# Design review: a nanobody against a Pseudomonadota GTP-binding protein

The target was a GTP-binding protein from Pseudomonadota, or possibly one domain of it. The site was a glutamate-rich surface formed by two helical stretches and the loop between them.

Target sequence: MIEKHDLHHEFPEHYDRIHELKISNSHFAHLFEEYHSVNREILRIEEGVENTTDEYLEELKKKRLLLKDKLYGIITNT

Starting nanobody (VHH): QVQLVESGGGSVQAGGSLRLSCAASGSISDLGAVAWFRQAPGKGREGVAVINLIKHYSDAVKGRFTISQDNAKNTLYLQMNSLKPEDTAMYYCAATKYFIGYSRLFRPDGYDYWGQGTQVTVSS

Here is the predicted structure of the unmutated complex.
């Protein structure tokens, strides 16, 4: 099952680069895992598995976007 | 490795106020969550207040307690106002490096670092 907002799906043109960075760059690997964890929390809330406030969900989505931007910056810088 | 040391506990009459402090040996701004827990005699530890992306409070303390942090001093605070006898407990500072989902914010098993606790006693 492909998760909504999975990073490989968000950046399909960078598929191999993402795999490479997860292995070779510990900072990238940490950000990737943080992105994954935040995204799964958002999905659990949107699927109704967990309840939360609208404020917290908004903050999670802002965090996901911030992490995505940081990851993209690393993916695209050489 | 984070070491946590609480202070500021004591005895106070109902309706009174106390401010708890938690000094950390490392940067608290880099942590996934920081929290206050409490444990009354014969009961489990229960979450009181948490900072992660925003501040969260248990229903029992909402409107009366305020959690805050001072990143320059690596210190977490709990301002406790309008204290009640049922607030009597040992209060613990806790932290984790990792992201914690909403359902786990007030659960002790989500936190890796713990202080020794400071006693708060509220008399009628």
């Amino acid at each position: 099952m492909i998760e909504k907002h999975d990073l490989h799906h968000e950046f399909p043109e960078h598929y191999d680069r993402i795999h490479e960075l997860k292995i070779s760059n510990s900072h990238f690997a940490h950000l990737f895992e943080e992105y994954h964890s935040v995204n799964r929390e958002i999905l659990r809330i949107e699927e109704g598995v967990e309840n939360t406030t609208d404020e917290y969900l908004e903050e999670l989505k802002k965090k996901r976007l911030l992490l995505k931007d940081k990851l993209y910056g690393i993916i695209t810088n050489t | 490795q984070v070491q946590l040391v609480e202070s500021g506990g004591g005895s106070v009459q109902a309706g009174g106020s106390l401010r708890l402090s938690c000094a950390a040996s490392g940067s608290i701004s880099d942590l996934g969550a920081v929290a206050w827990f409490r444990q009354a005699p014969g009961k489990g530890r229960e979450g009181v207040a948490v900072i992660n992306l925003i501040k969260h409070y248990s229903d029992a303390v909402k409107g009366r307690f305020t959690i805050s942090q001072d990143n320059a001093k690596n210190t977490l605070y709990l301002q406790m106002n309008s204290l009640k006898p049922e607030d009597t407990a040992m209060y613990y500072c806790a932290a984790t490096k990792y992201f914690i989902g909403y359902s786990r914010l007030f659960r002790p098993d989500g936190y890796d670092y713990w202080g020794q606790g400071t006693q708060v006693t509220v008399s009628s």

All structures and outcomes here come from a structural model, so they are plausible predictions that no experiment has checked. Residues are numbered sequentially along each chain, without an antibody numbering scheme.

At the start, the binder's CDR2 residues Asn52, Leu53, Ile54 and His56 gathered around target Tyr56. In CDR3, Phe99 lay against target Ser37, Val38, Glu41 and Leu60, while Tyr102 touched Tyr56 and hydrogen-bonded through its backbone to Glu41. Each step changed the binder and was compared with the baseline, the best design up to that point.

## 1. Gly32→Arg

Gly32→Arg, in CDR1, is expected to enhance affinity, and it became the baseline. Glycine had made no consistent contact, whereas arginine lay against target Glu34 and formed a salt bridge with it. That new contact apparently outweighed any repulsion from target Lys63 nearby.

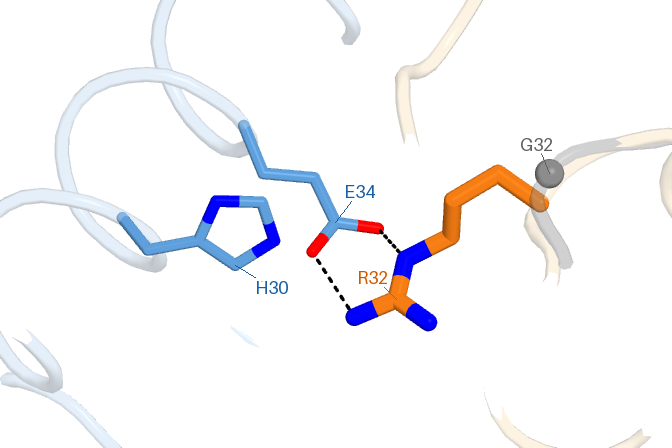
Gly32→Arg near target His30 and Glu34, with the old residue in gray, the new one in orange and the target's residues in blue. Each close-up shows one of several predicted models, with close polar atoms joined by dashes; a bond that most other predictions lack is treated as absent in the text.

## 2. Asn52→Ser/Ile54→Leu

Together, the CDR2 changes Asn52→Ser/Ile54→Leu are expected to enhance affinity, and both were carried forward. Serine only grazed target Tyr56, as asparagine had in the baseline. Leucine kept isoleucine's contacts with target Glu55 and Tyr56 and also reached Glu59, while binder Ser103 lost a hydrogen bond to target Glu50. Better packing may have helped, but neither change was tested alone.

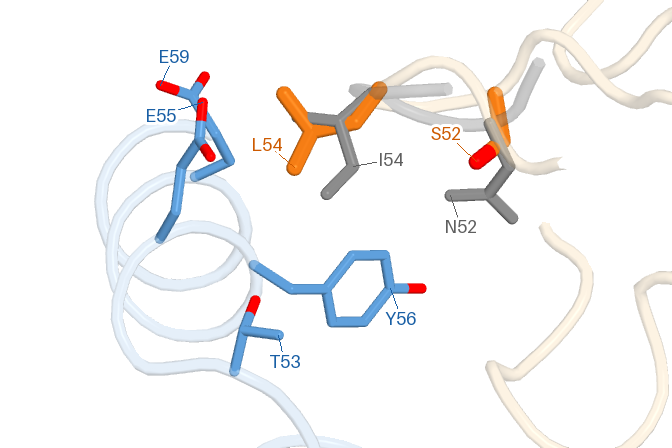
Asn52→Ser/Ile54→Leu with target Thr53, Glu55, Tyr56 and Glu59.

## 3. Ile100→Tyr

A large reduction in affinity is expected from Ile100→Tyr in CDR3, so isoleucine stayed. It had only brushed target Tyr56, but tyrosine found no lasting contact and the binder adopted a different pose. The slight original contact does not explain the loss; isoleucine may have helped shape the loop.

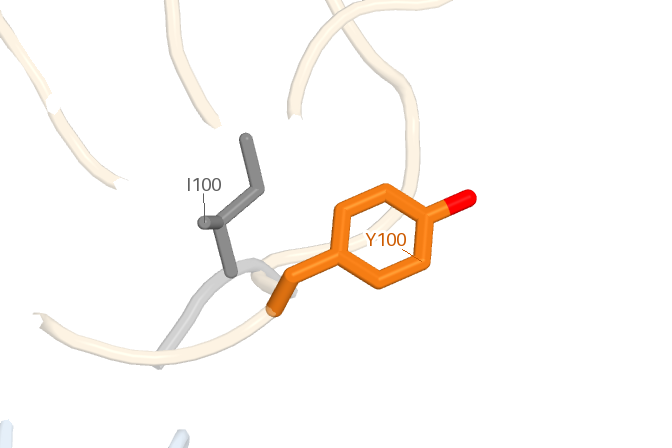
Ile100→Tyr, with the old binder laid onto the new pose and no target residue close enough to draw.

## 4. Leu53→Val

Leu53→Val, in CDR2, is expected to leave affinity about the same and was not kept. Leucine had nestled against target Tyr56, Glu59, Leu60 and Lys63. The shorter valine retained all but Lys63, and binder Ser103 regained its hydrogen bond to target Glu50. A smaller aliphatic group seemed sufficient for this patch.

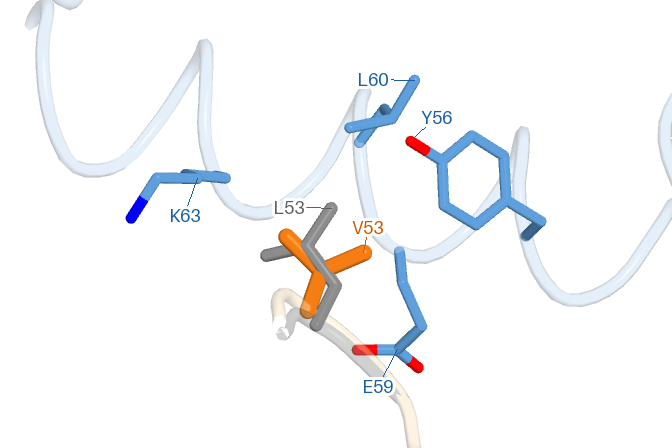
Leu53→Val among target Tyr56, Glu59, Leu60 and Lys63.

## 5. Leu54→Val/Gly101→Ile

Little net change in affinity is expected from Leu54→Val/Gly101→Ile, and the baseline stood. Valine in CDR2 kept target Glu55 but lost Tyr56 and Glu59. In CDR3, isoleucine rested against target Glu41, where glycine had only skimmed Glu41 and Tyr56. A loss and a gain may have cancelled, or both changes may have been neutral.

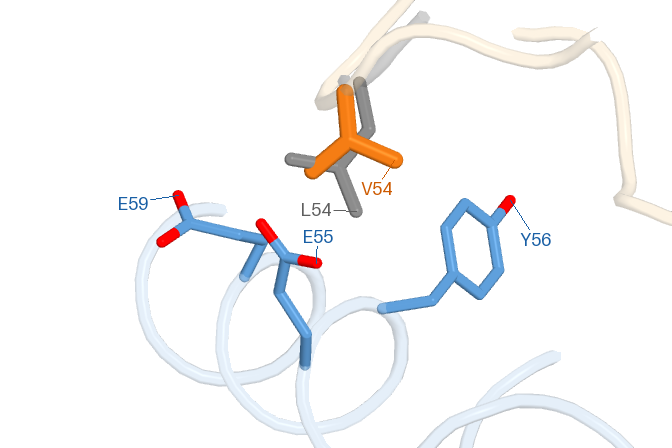
The Leu54→Val change beside target Glu55, Tyr56 and Glu59.

## 6. Leu53→Glu

Leu53→Glu is expected to reduce affinity sharply and was discarded. The model could no longer place the binder reliably, so no new contacts could be read. A carboxylate was probably ill suited to leucine's place, against the nonpolar surfaces of target Tyr56 and Leu60 and beside the like charge of Glu59.

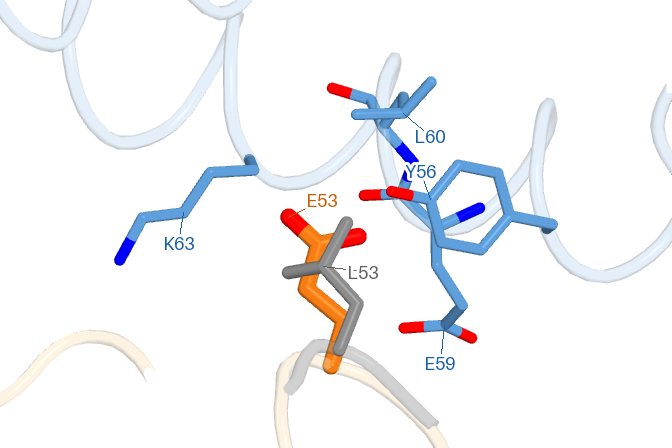
Leu53→Glu laid onto the earlier design's pose, with target Tyr56, Glu59, Leu60 and Lys63.

## 7. Leu53→His

With Leu53→His, affinity is expected to be greatly reduced, and leucine was retained. The binder's position was again uncertain. Histidine is usually uncharged, which suggested that negative charge was not the only problem here: a flat, polar ring may also have been a poor substitute for leucine against target Tyr56 and Leu60.

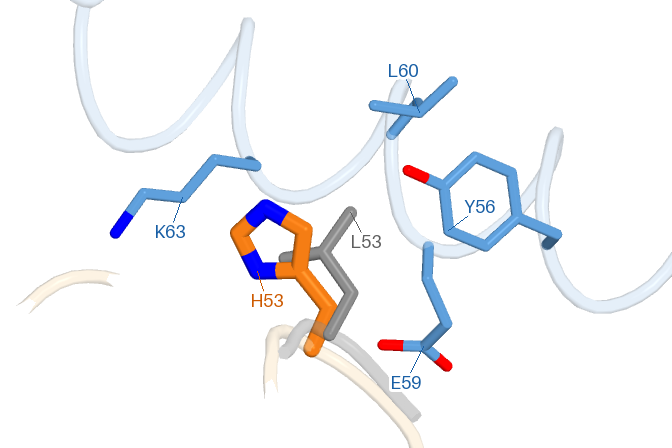
Leu53→His superimposed on the earlier pose, beside target Tyr56, Glu59, Leu60 and Lys63.

## 8. Leu53→Ile

Leu53→Ile is expected to have little effect on affinity, and the baseline was unchanged. Isoleucine held on to target Glu59 and Leu60 but gave up Tyr56 and Lys63. Taken with valine, this suggested that aliphatic contact with Glu59 and Leu60 mattered more than leucine's exact shape.

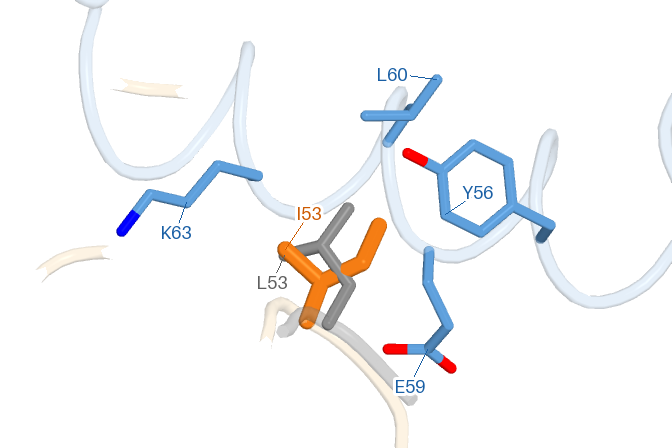
Leu53→Ile with target Tyr56, Glu59, Leu60 and Lys63.

## 9. Leu54→His

Leu54→His is expected to reduce affinity substantially and was set aside. Leucine had covered target Glu55, Tyr56 and Glu59, whereas the variant had no dependable placement. Despite the neighboring acids, this spot may have suited a nonpolar side chain lying along the glutamates' carbon stems and the tyrosine ring.

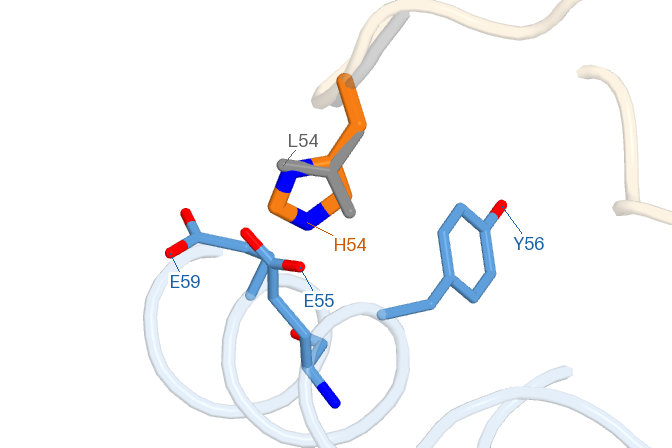
Leu54→His laid onto the earlier pose, near target Glu55, Tyr56 and Glu59.

## 10. Gly101→Tyr

Enhanced affinity is expected from Gly101→Tyr, which joined the baseline. Glycine had made only glancing contact with target Glu41 and Tyr56, while tyrosine settled against Ser37 and Glu41. Its broad ring probably covered helix surface that glycine had left open, with a hydroxyl compatible with the polar surroundings.

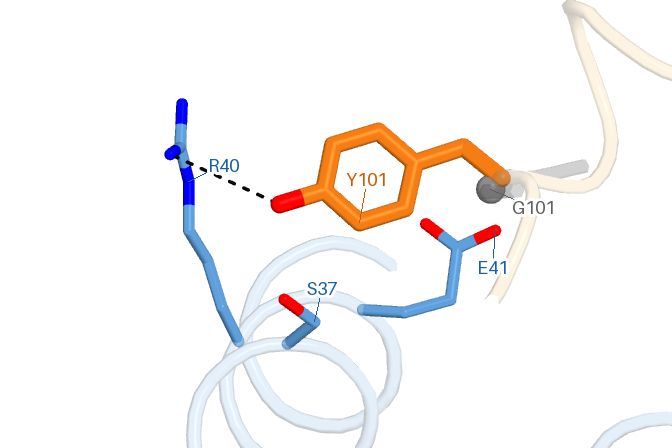
Gly101→Tyr beside target Ser37, Arg40 and Glu41.

## 11. Lys97→Arg

Affinity is expected to hold steady with Lys97→Arg in CDR3, and the change was not adopted. Both residues hydrogen-bonded to target His30 through the backbone. Exchanging one positive side chain for another therefore offered no evident new interaction.

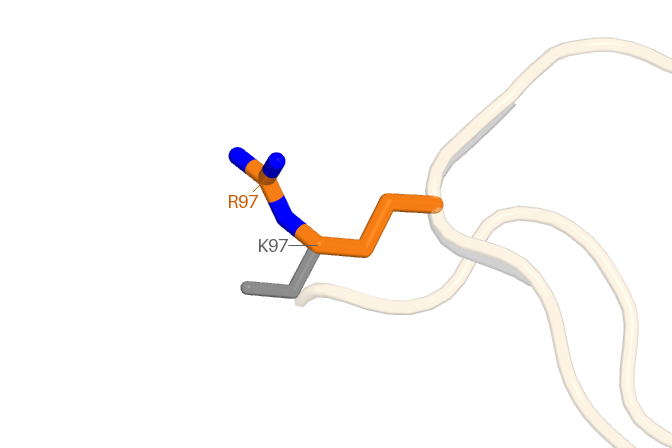
Lys97→Arg, with no target residue close enough to draw.

## 12. Ser103→Asn

Ser103→Asn, in CDR3, is expected to make no real difference to affinity, so serine remained. The backbone hydrogen bond to target Glu50 persisted, and asparagine added some packing against that residue. This extra contact with the target's loop apparently contributed little.

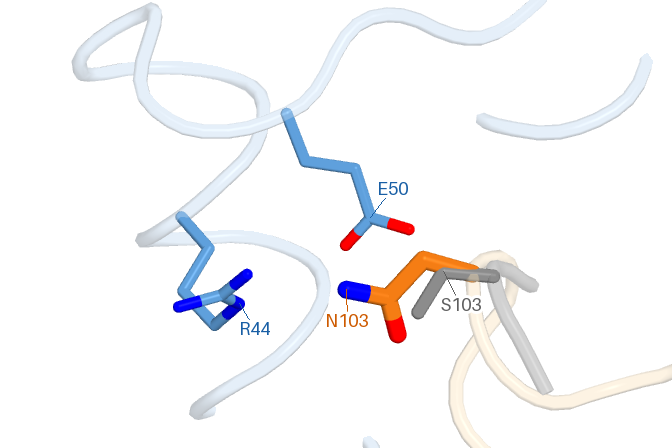
Ser103→Asn near target Arg44 and Glu50.

## 13. Tyr102→Leu

Tyr102→Leu, in CDR3, is expected to reduce affinity markedly and was dropped. Leucine preserved the backbone hydrogen bond to target Glu41 and the contacts with Thr52 and Tyr56, and even reached Glu50. Binder Leu53 lost target Lys63, but that contact had been dispensable in steps 4 and 8. The contacts thus leave the result unexplained, though an aromatic ring may have fitted against target Tyr56 better.

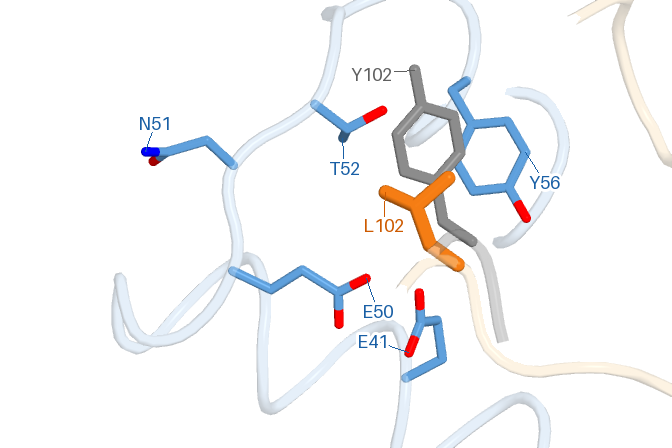
Tyr102→Leu among target Glu41, Glu50, Asn51, Thr52 and Tyr56.

## 14. Leu53→Pro

For Leu53→Pro, a steep reduction in affinity is expected, and the baseline stood. No trustworthy binding geometry emerged. Proline is nonpolar, but it constrains the backbone and projects less far than leucine, so it may have distorted CDR2 or fallen short of target Glu59 and Leu60.

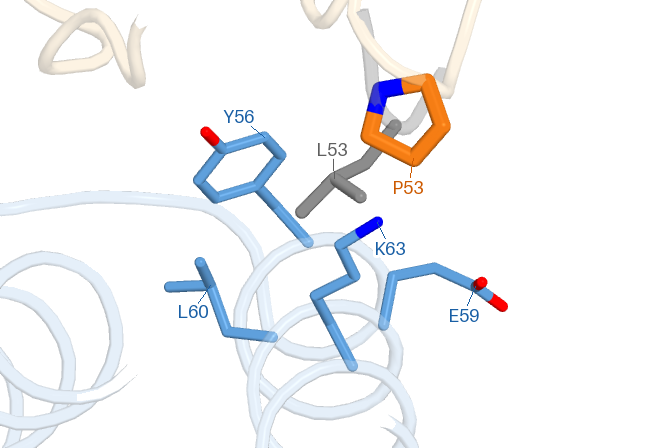
Leu53→Pro overlaid on the earlier pose, with target Tyr56, Glu59, Leu60 and Lys63.

## 15. Leu54→His

Leu54→His, now on the baseline carrying Tyr101, is again expected to reduce affinity greatly and was not kept. Leucine's contacts with target Glu55, Tyr56 and Glu59 gave way to an uncertain placement, as in step 9. The added CDR3 packing evidently did not compensate.

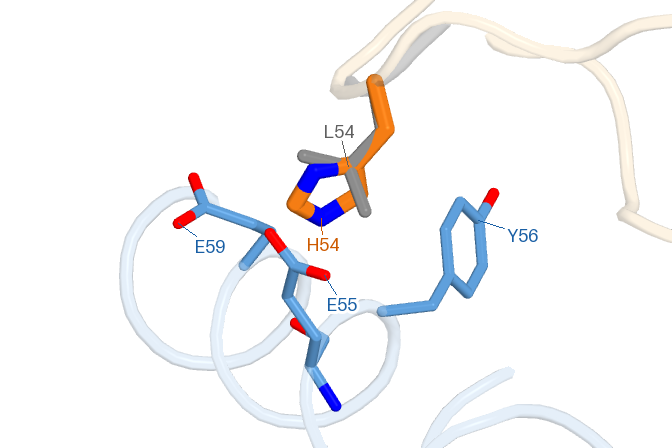
Leu54→His laid onto the preceding baseline's pose, beside target Glu55, Tyr56 and Glu59.

## 16. Phe99→His

Phe99→His, in CDR3, is expected to enhance affinity and was carried forward. Histidine kept phenylalanine's contacts with target Ser37 and Val38, lost Leu60, and turned simple packing against Glu41 into a hydrogen bond. Meanwhile, binder Tyr101 traded target Ser37 for Arg44, and binder Ser103 lost its backbone hydrogen bond to target Glu50. The likely benefit was a ring that could both pack and satisfy the neighboring carboxylate.

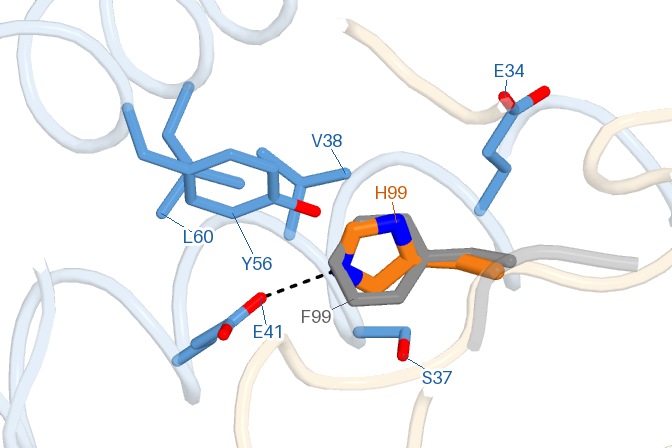
Phe99→His with target Glu34, Ser37, Val38, Glu41, Tyr56 and Leu60.

## 17. Leu53→Tyr

Leu53→Tyr is expected to reduce affinity, so leucine stayed. Tyrosine touched the same target residues: Tyr56, Glu59, Leu60 and Lys63. Binder Ser52 gained a hydrogen bond to target Tyr56, while binder Lys97 lost its backbone bond to target His30. These contacts do not clearly explain the loss, but the bulkier ring may have nudged the binder into a poorer fit.

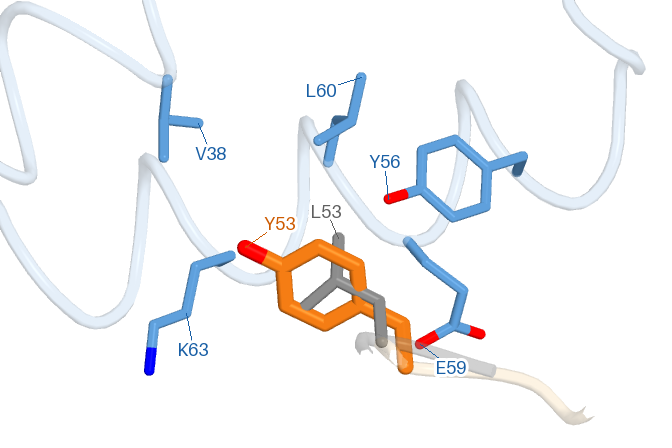
Leu53→Tyr among target Val38, Tyr56, Glu59, Leu60 and Lys63.

## 18. Arg32→Tyr

Arg32→Tyr is expected to leave affinity roughly unchanged, and arginine was retained. Tyrosine gave up the salt bridge with target Glu34, removed the like charge near Lys63, and hydrogen-bonded to Tyr56. Binder His99 gained a backbone hydrogen bond to target Glu34 and a hydrogen bond to Ser37, while binder Lys97 exchanged its backbone bond to target His30 for packing. The salt bridge thus appeared replaceable by other polar contacts.

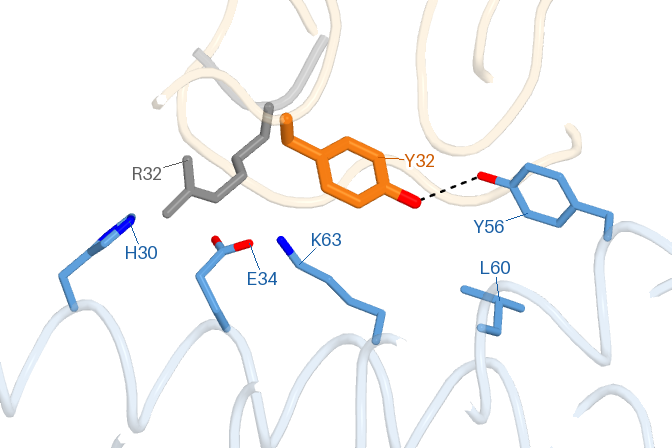
Arg32→Tyr with target His30, Glu34, Tyr56, Leu60 and Lys63.

## The final design and what the target wants

The best design came from step 16 and carried Gly32→Arg/Asn52→Ser/Ile54→Leu/Phe99→His/Gly101→Tyr. Its interface was modelled with confidence, and it is expected to have greatly enhanced affinity over the starting nanobody.

Final sequence: QVQLVESGGGSVQAGGSLRLSCAASGSISDLRAVAWFRQAPGKGREGVAVISLLKHYSDAVKGRFTISQDNAKNTLYLQMNSLKPEDTAMYYCAATKYHIYYSRLFRPDGYDYWGQGTQVTVSS

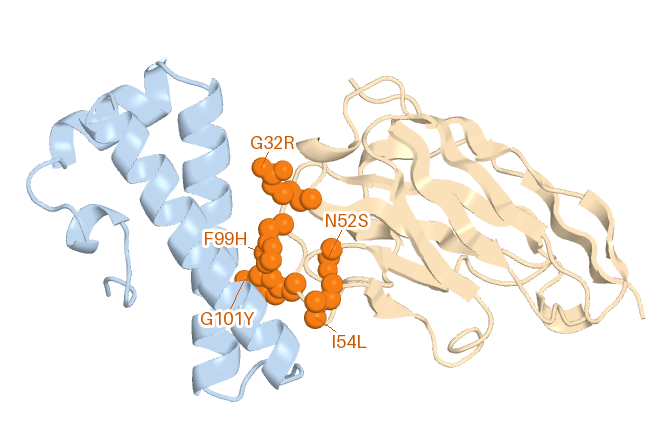
The final complex, with the target in pale blue, the binder in pale orange and the side chains that differ from the start as orange spheres.

In CDR2, the predictions favored aliphatic side chains against the target helix bearing Glu55, Tyr56, Glu59 and Leu60. Binder position 53 accepted leucine, valine or isoleucine. Leucine suited position 54, where valine was tolerated in the one combination tested.

In CDR3, they favored rings with polar groups around target Glu41: His99 to hydrogen-bond to it, Tyr101 to cover it and Arg44, and Tyr102 to bond to it through the backbone while resting on Thr52 and Tyr56. In CDR1, position 32 did better with a side chain able to make a polar contact, either arginine to target Glu34 or tyrosine to target Tyr56. Binder positions 97 and 103, facing target His30 and Glu50, accepted conservative changes without gain.

The predictions argued against glutamate, histidine, proline and, less severely, tyrosine at binder position 53, as well as histidine at 54, tyrosine at 100 and leucine at 102. Nearby acids alone did not make a polar residue welcome: histidine was favored where it could bond to target Glu41, and disfavored at both aliphatic positions in CDR2.